Client: The target is the flagellar secretion chaperone FliS from Pseudomonadota: MALKGINAYKKGNLKQDVASADPHKITLMLMQGALDRMAYGKGCIERRDFEGKSDHLSRVSAILMNLRDTLDLDIGSEVSQNLFNLYDYMIQRVTDANIQNDLNIMDEVINLLLPIKTAWASIPEDAKQQAYEAQRQKRTAVV

The starting minibinder is: PSEKIRKRYERLAERLKKENPEIYLAFLAYYQFFFNFGGDGAYSDEKLEKYLDEFYKKYGVSKNI

A model of the two together, with the target as the first chain:
């Protein structure tokens, strides 16, 4: 089920796919997609496919910008700001890796993003269902 | 959720950032989900305390600071 959702998201109109899909699952697929493209980019560097590397890393940057820009900083916590700054740091490091073809910088980004993705995948099912119900109520309450 | 439970989450984040960077990264994902994705009104304080206890148990984090 999750793999099917990822494939639909990658191929479909981003705006329409978000409207028709589980937002937690979409975020998980974005995180996994960025990790996959980091791995693909490393392989490209190893075989000197620098155009392929740039395509993958540009996509990683776009994904990280999306993750960063969906954060609600008006919640007003230092934690939200730290997470924003962490995504921003990762974006800067992906740019550096792309310019320098530096596998160590790519590993740095992977080691930051992978624990976040793994924990996101581990969010309790009942917590997800409560969020879905709250989102549904907000949409119907605005009449 | 109440400011009390929000401060409990923020206090744990501060501790983890200093003491356990990998667990801190995991906690950031939970924080993003509960407070950004879930939004205002999705969770009672009781539910957020339950999820925080489950986090402590899952990652082997002491409740006492």

Consultant: All structures and binding outcomes here are computed predictions, not measurements.

Client: What does L25->W/E54->V do to the binder?

Consultant: It ranks worse. L25, in binder helix 2, lies against target L112, P115 and I116. Tryptophan reaches L86 but keeps only L112 of that set, so it may be too bulky, though V54's new contact with target P124 could also matter.

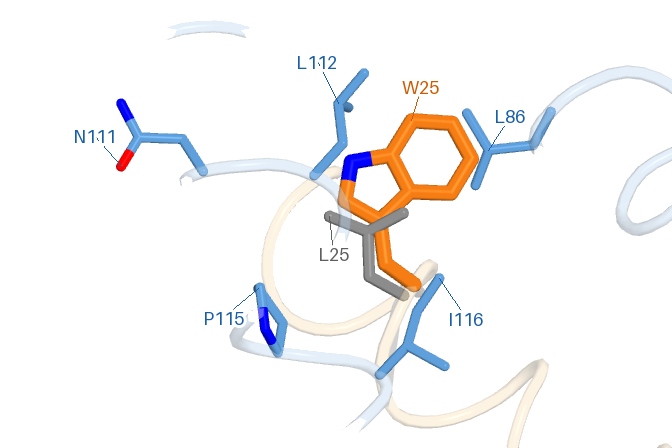
L25->W near target L86, L112, P115 and I116, with the old side chain gray, the new one orange and target residues blue. These views use one predicted model apiece and draw its polar contacts as dashes; the text follows the consensus of the predictions, so the two can differ.

Client: And A29->K/F33->M?

Consultant: This is expected to hurt badly. Lysine hydrogen-bonds to target Y87, but brings a charge into alanine's nonpolar site by I116 and W120. Methionine loses the F33 ring's contacts with target H24, A127 and A131. Either helix 2 change could be responsible.

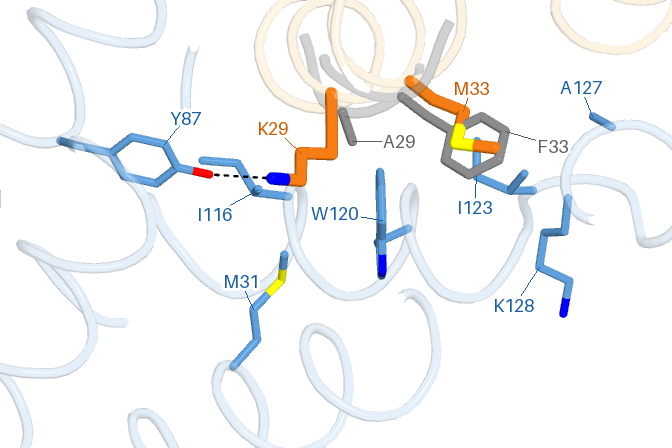
A29->K/F33->M among target Y87, I116, W120 and I123.

Client: What about K17->R/Y30->D/F37->I?

Consultant: The variant ranks far worse, with no reliable placement on the target. K17 is peripheral, whereas Y30 covers target A119 and I123, and F37 meets P23, A131 and Y132. Putting aspartate on a nonpolar surface is a plausible but unisolated cause.

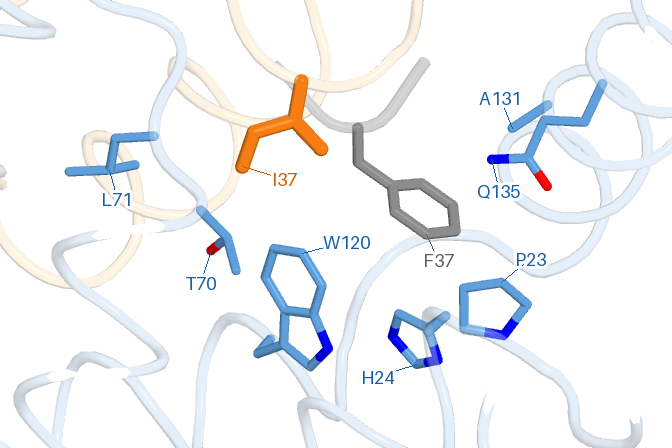
F37->I overlaid on the baseline pose, near target P23, A131 and Q135.

Client: How does D40->E/Y51->K fare?

Consultant: Far worse than the baseline. In helix 3, Y51 rests on target P124, D126 and A127, hydrogen-bonding to D126 and the A127 backbone. Lysine only grazes that patch, and binder K50's salt bridge to D126 disappears. Those losses probably outweigh the loop residue E40's backbone hydrogen bond to target K138.

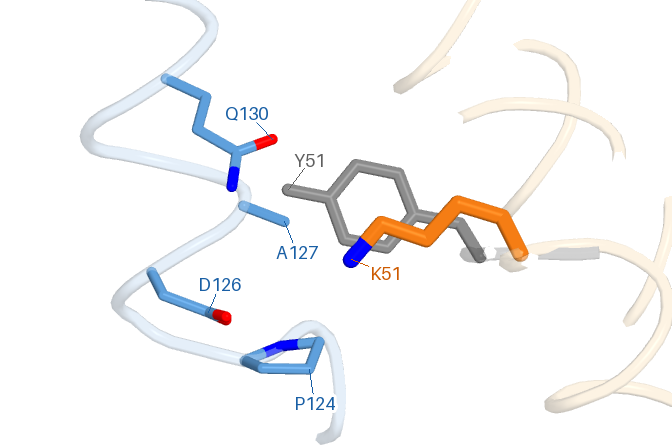
Y51->K beside target P124, D126 and A127.

Client: And R6->L/Q32->H/F37->A?

Consultant: It ranks about the same. Histidine keeps glutamine's contacts with target L71, L83 and W120, without the hydrogen bond to Y87. Alanine gives up F37's contacts and touches target W120, while position 6 hardly participates. Neither that hydrogen bond nor the F37 ring seems essential.

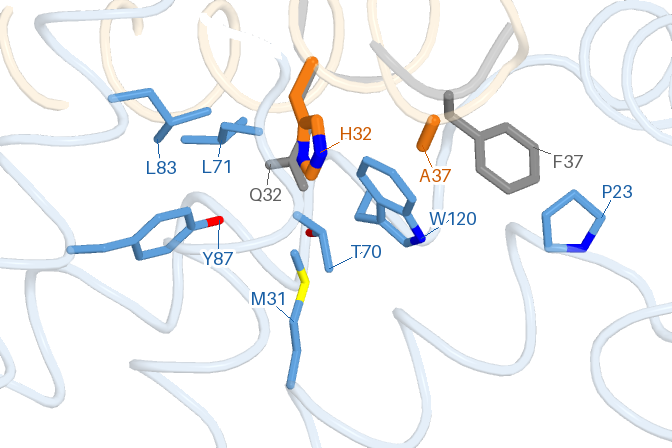
Q32->H/F37->A near target P23, L71, L83 and W120.

Client: What happens with A29->V/Y30->M/F33->L?

Consultant: It is expected to hurt greatly, and the complex cannot be modelled with confidence. These helix 2 positions cover target I116, A119, W120 and I123. All remain hydrophobic, suggesting that shape matters too.

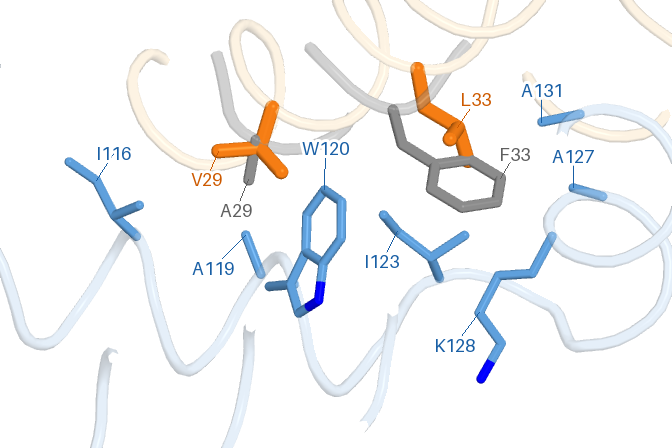
A29->V/F33->L by target I116, A119, W120 and I123.

Client: How about E10->L/N36->F/K50->E?

Consultant: That ranks worse. L10 still meets target V79. Phenylalanine spreads over target L71, I75, S80 and L83 but loses N36's hydrogen bond to the D72 backbone. Glutamate removes K50's salt bridge to target D126, and may repel that acid.

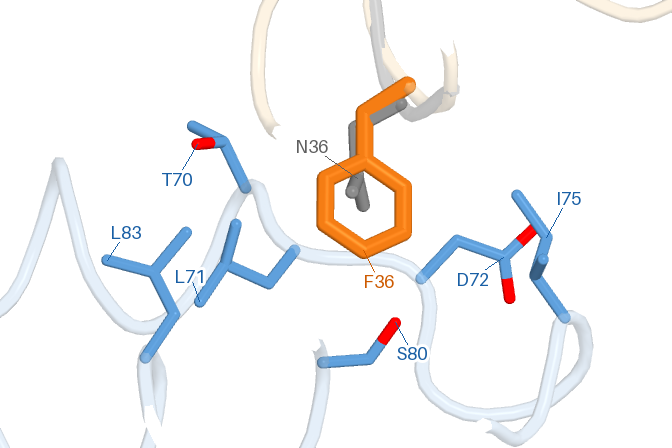
N36->F near target L71, D72, I75 and L83.

Client: And A29->V/F33->A?

Consultant: It ranks much worse. Valine keeps A29's partners, but alanine retains only target I123 from F33's broad site. Removing the ring is the likelier cause, though valine may also crowd its neighbours.

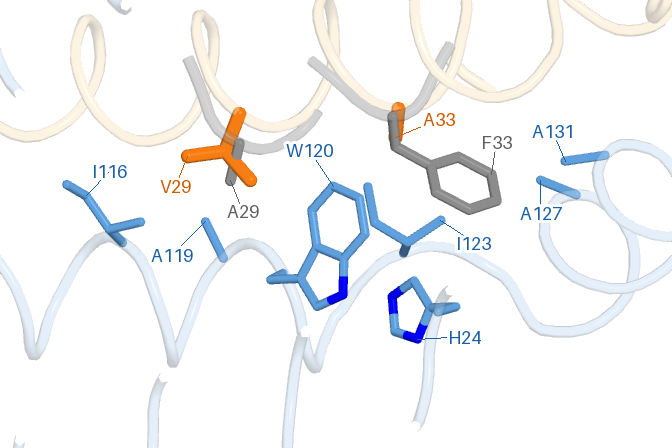
A29->V/F33->A near target I116, W120 and I123.

Client: What does Y31->V/F33->R do?

Consultant: It is expected to hurt severely, leaving the binder's position uncertain. Valine cannot make Y31's side-chain hydrogen bond to target S77, and arginine would bring a charge to F33's largely nonpolar site, close to target K128.

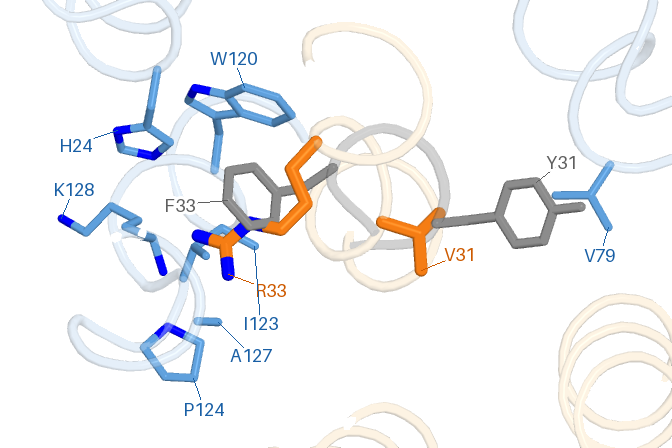
Y31->V/F33->R overlaid on the baseline pose, near target V79, W120 and K128.

Client: And E14->I/F33->L/Y51->M?

Consultant: This variant ranks worse. Isoleucine removes a like-charge pairing with target E78. However, leucine misses F33's partners A127, K128 and A131, and methionine loses Y51's hydrogen bonds. Both rings normally meet target A127, which may explain the cost.

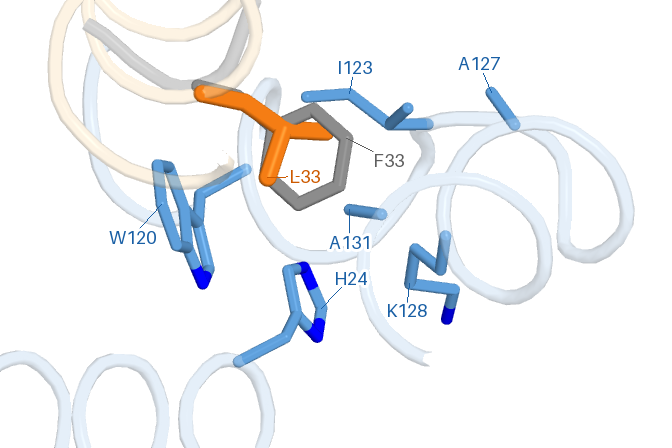
F33->L among target H24, W120, I123 and A127.

Client: What about A26->V/L28->E?

Consultant: It is expected to hurt. Valine gains contact with target A119, but glutamate replaces L28 against L83 and also meets V79. A charge between those hydrophobic side chains is probably unfavorable.

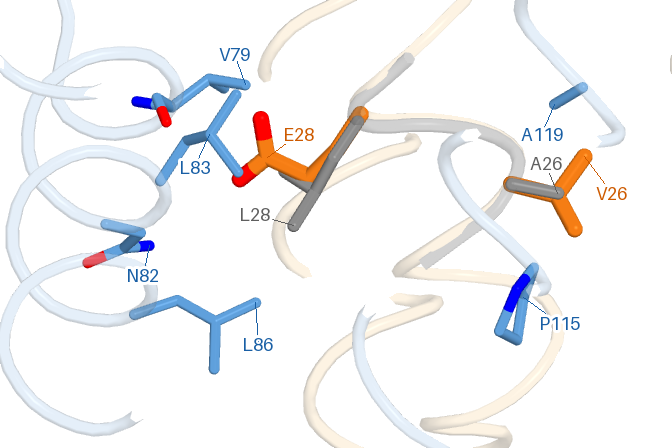
A26->V/L28->E near target V79, L83 and A119.

Client: How does Q32->E/G38->A rank?

Consultant: Better, so it becomes the baseline. Glutamate stays against target L71, L83 and W120, and its hydrogen bond moves from target Y87 to target Y9. A38, like glycine, only brushes target A131, but may steady helix 2. The credit cannot be divided.

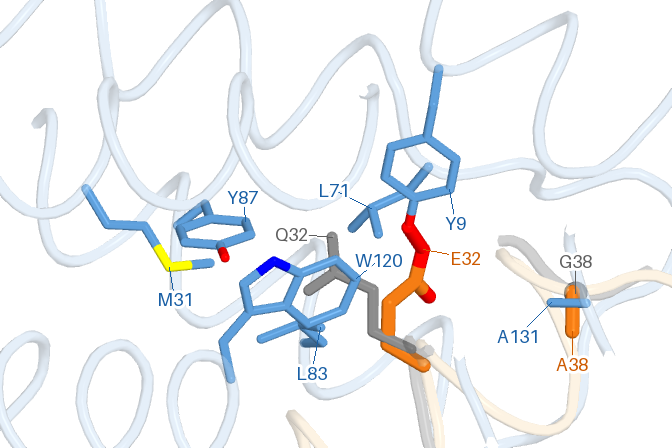
Q32->E/G38->A near target Y9, Y87, W120 and A131.

Client: From there, what about Y31->R/D40->R?

Consultant: It ranks worse. R31 preserves the hydrogen bond to target S77 and the V79 contact, but may fit less snugly than a ring. R40 loses D40's backbone hydrogen bond to target K138, possibly through charge repulsion.

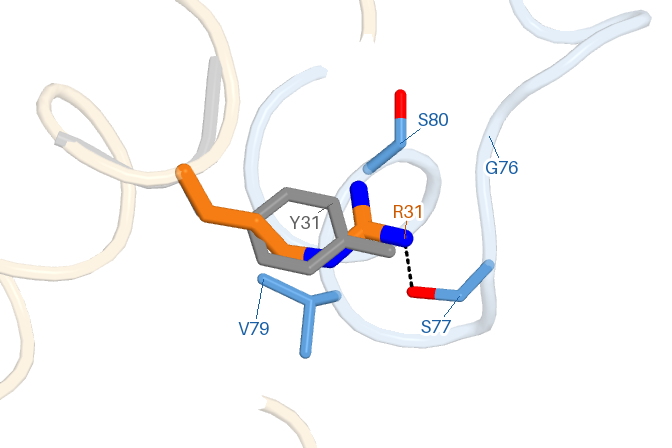
Y31->R beside target S77 and V79.

Client: And N36->G/K57->E?

Consultant: Little difference is expected. Glycine gives up the hydrogen bond that N36 makes to target S80 in this baseline, and position 57 has no lasting target contact either way. The asparagine appears dispensable.

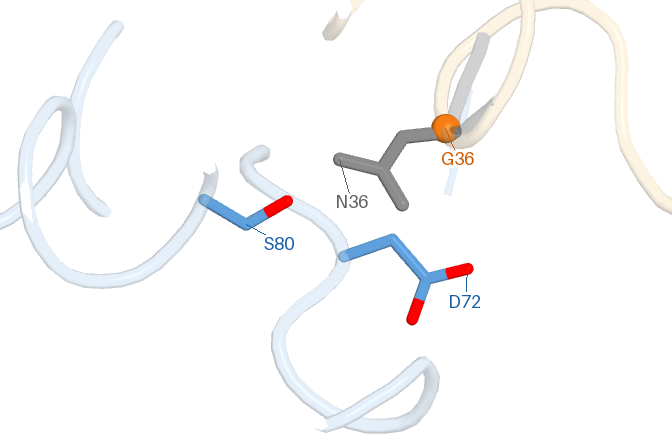
N36->G near target D72 and S80.

Client: What about Y9->W/P21->F/N36->G?

Consultant: This is expected to help, and becomes the baseline. Binder W9 makes no consistent target contact, F21 skims target L112, and G36 skims D72. Binder L25 and Y30 regain target I116 and A119, respectively. Since N36->G made no difference alongside K57->E, the new aromatics may help indirectly, but their own contacts do not explain the gain.

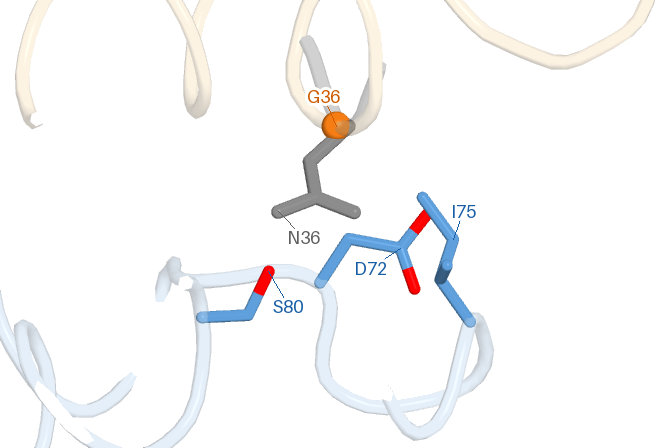
N36->G near target D72, I75 and S80.

Client: And E32->M/F37->L?

Consultant: The ranking is essentially unchanged. Methionine meets target L71 and L83, as glutamate does in this baseline, so the charge seems unnecessary. Leucine keeps F37's contacts with target P23, H24 and W120, loses Y132 and adds a backbone hydrogen bond to Q135.

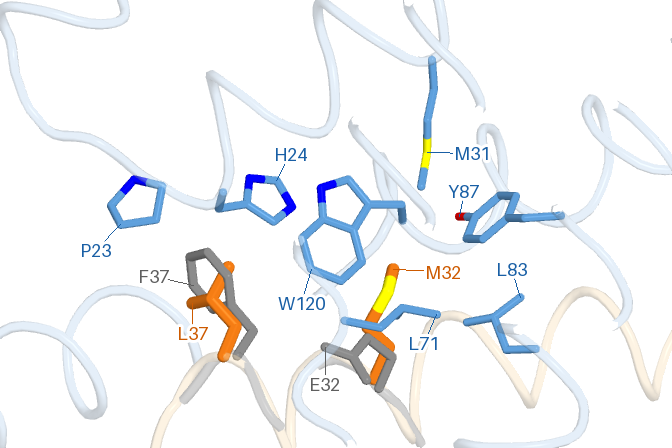
E32->M/F37->L near target P23, H24, L71 and L83.

Client: How does E32->Y/F33->Y do?

Consultant: It ranks level with the baseline. Y32 adds contact with target W120 and a hydrogen bond to the T70 backbone. Y33 keeps most of phenylalanine's partners, consistent with this site favoring an aromatic ring.

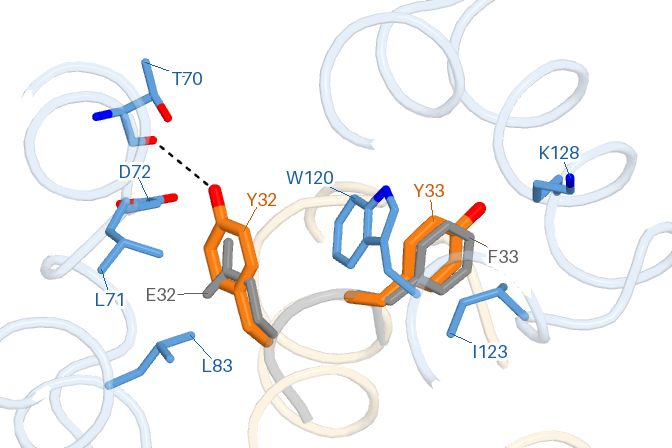
E32->Y/F33->Y near target T70, L71, W120 and I123.

Client: Which design is best overall?

Consultant: The one carrying Y9->W/P21->F/Q32->E/N36->G/G38->A, which ranks better than the start and has a confidently predicted interface: PSEKIRKRWERLAERLKKENFEIYLAFLAYYEFFFGFAGDGAYSDEKLEKYLDEFYKKYGVSKNI

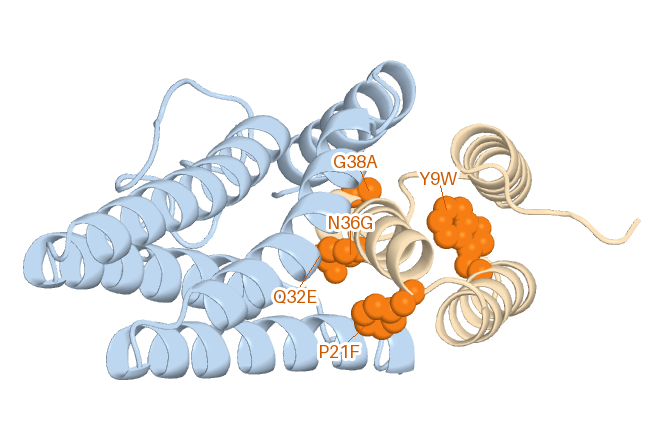
The final complex, with the target pale blue, the binder pale orange and the changed side chains as orange spheres.

Client: What does this target want from a binder?

Consultant: The predictions favor a hydrophobic face on helix 2, with an aromatic at binder position 33 against target H24, W120 and I123. Around it, they favor leucines at 25 and 28 against target L112 and L83, small A29 by I116, Y30 over A119 and I123, and Y31 by S77 and V79. In helix 3, Y51 offers both a ring and hydrogen bonds to target D126 and A127. Positions 32 and 37 tolerate varied side chains, and 36 can be glycine.

They disfavor charges at 28 through 31, nonaromatic residues at 33, extra bulk at 25 or 29, and losing Y51. Every variant combines changes, so these preferences for individual positions remain inferences.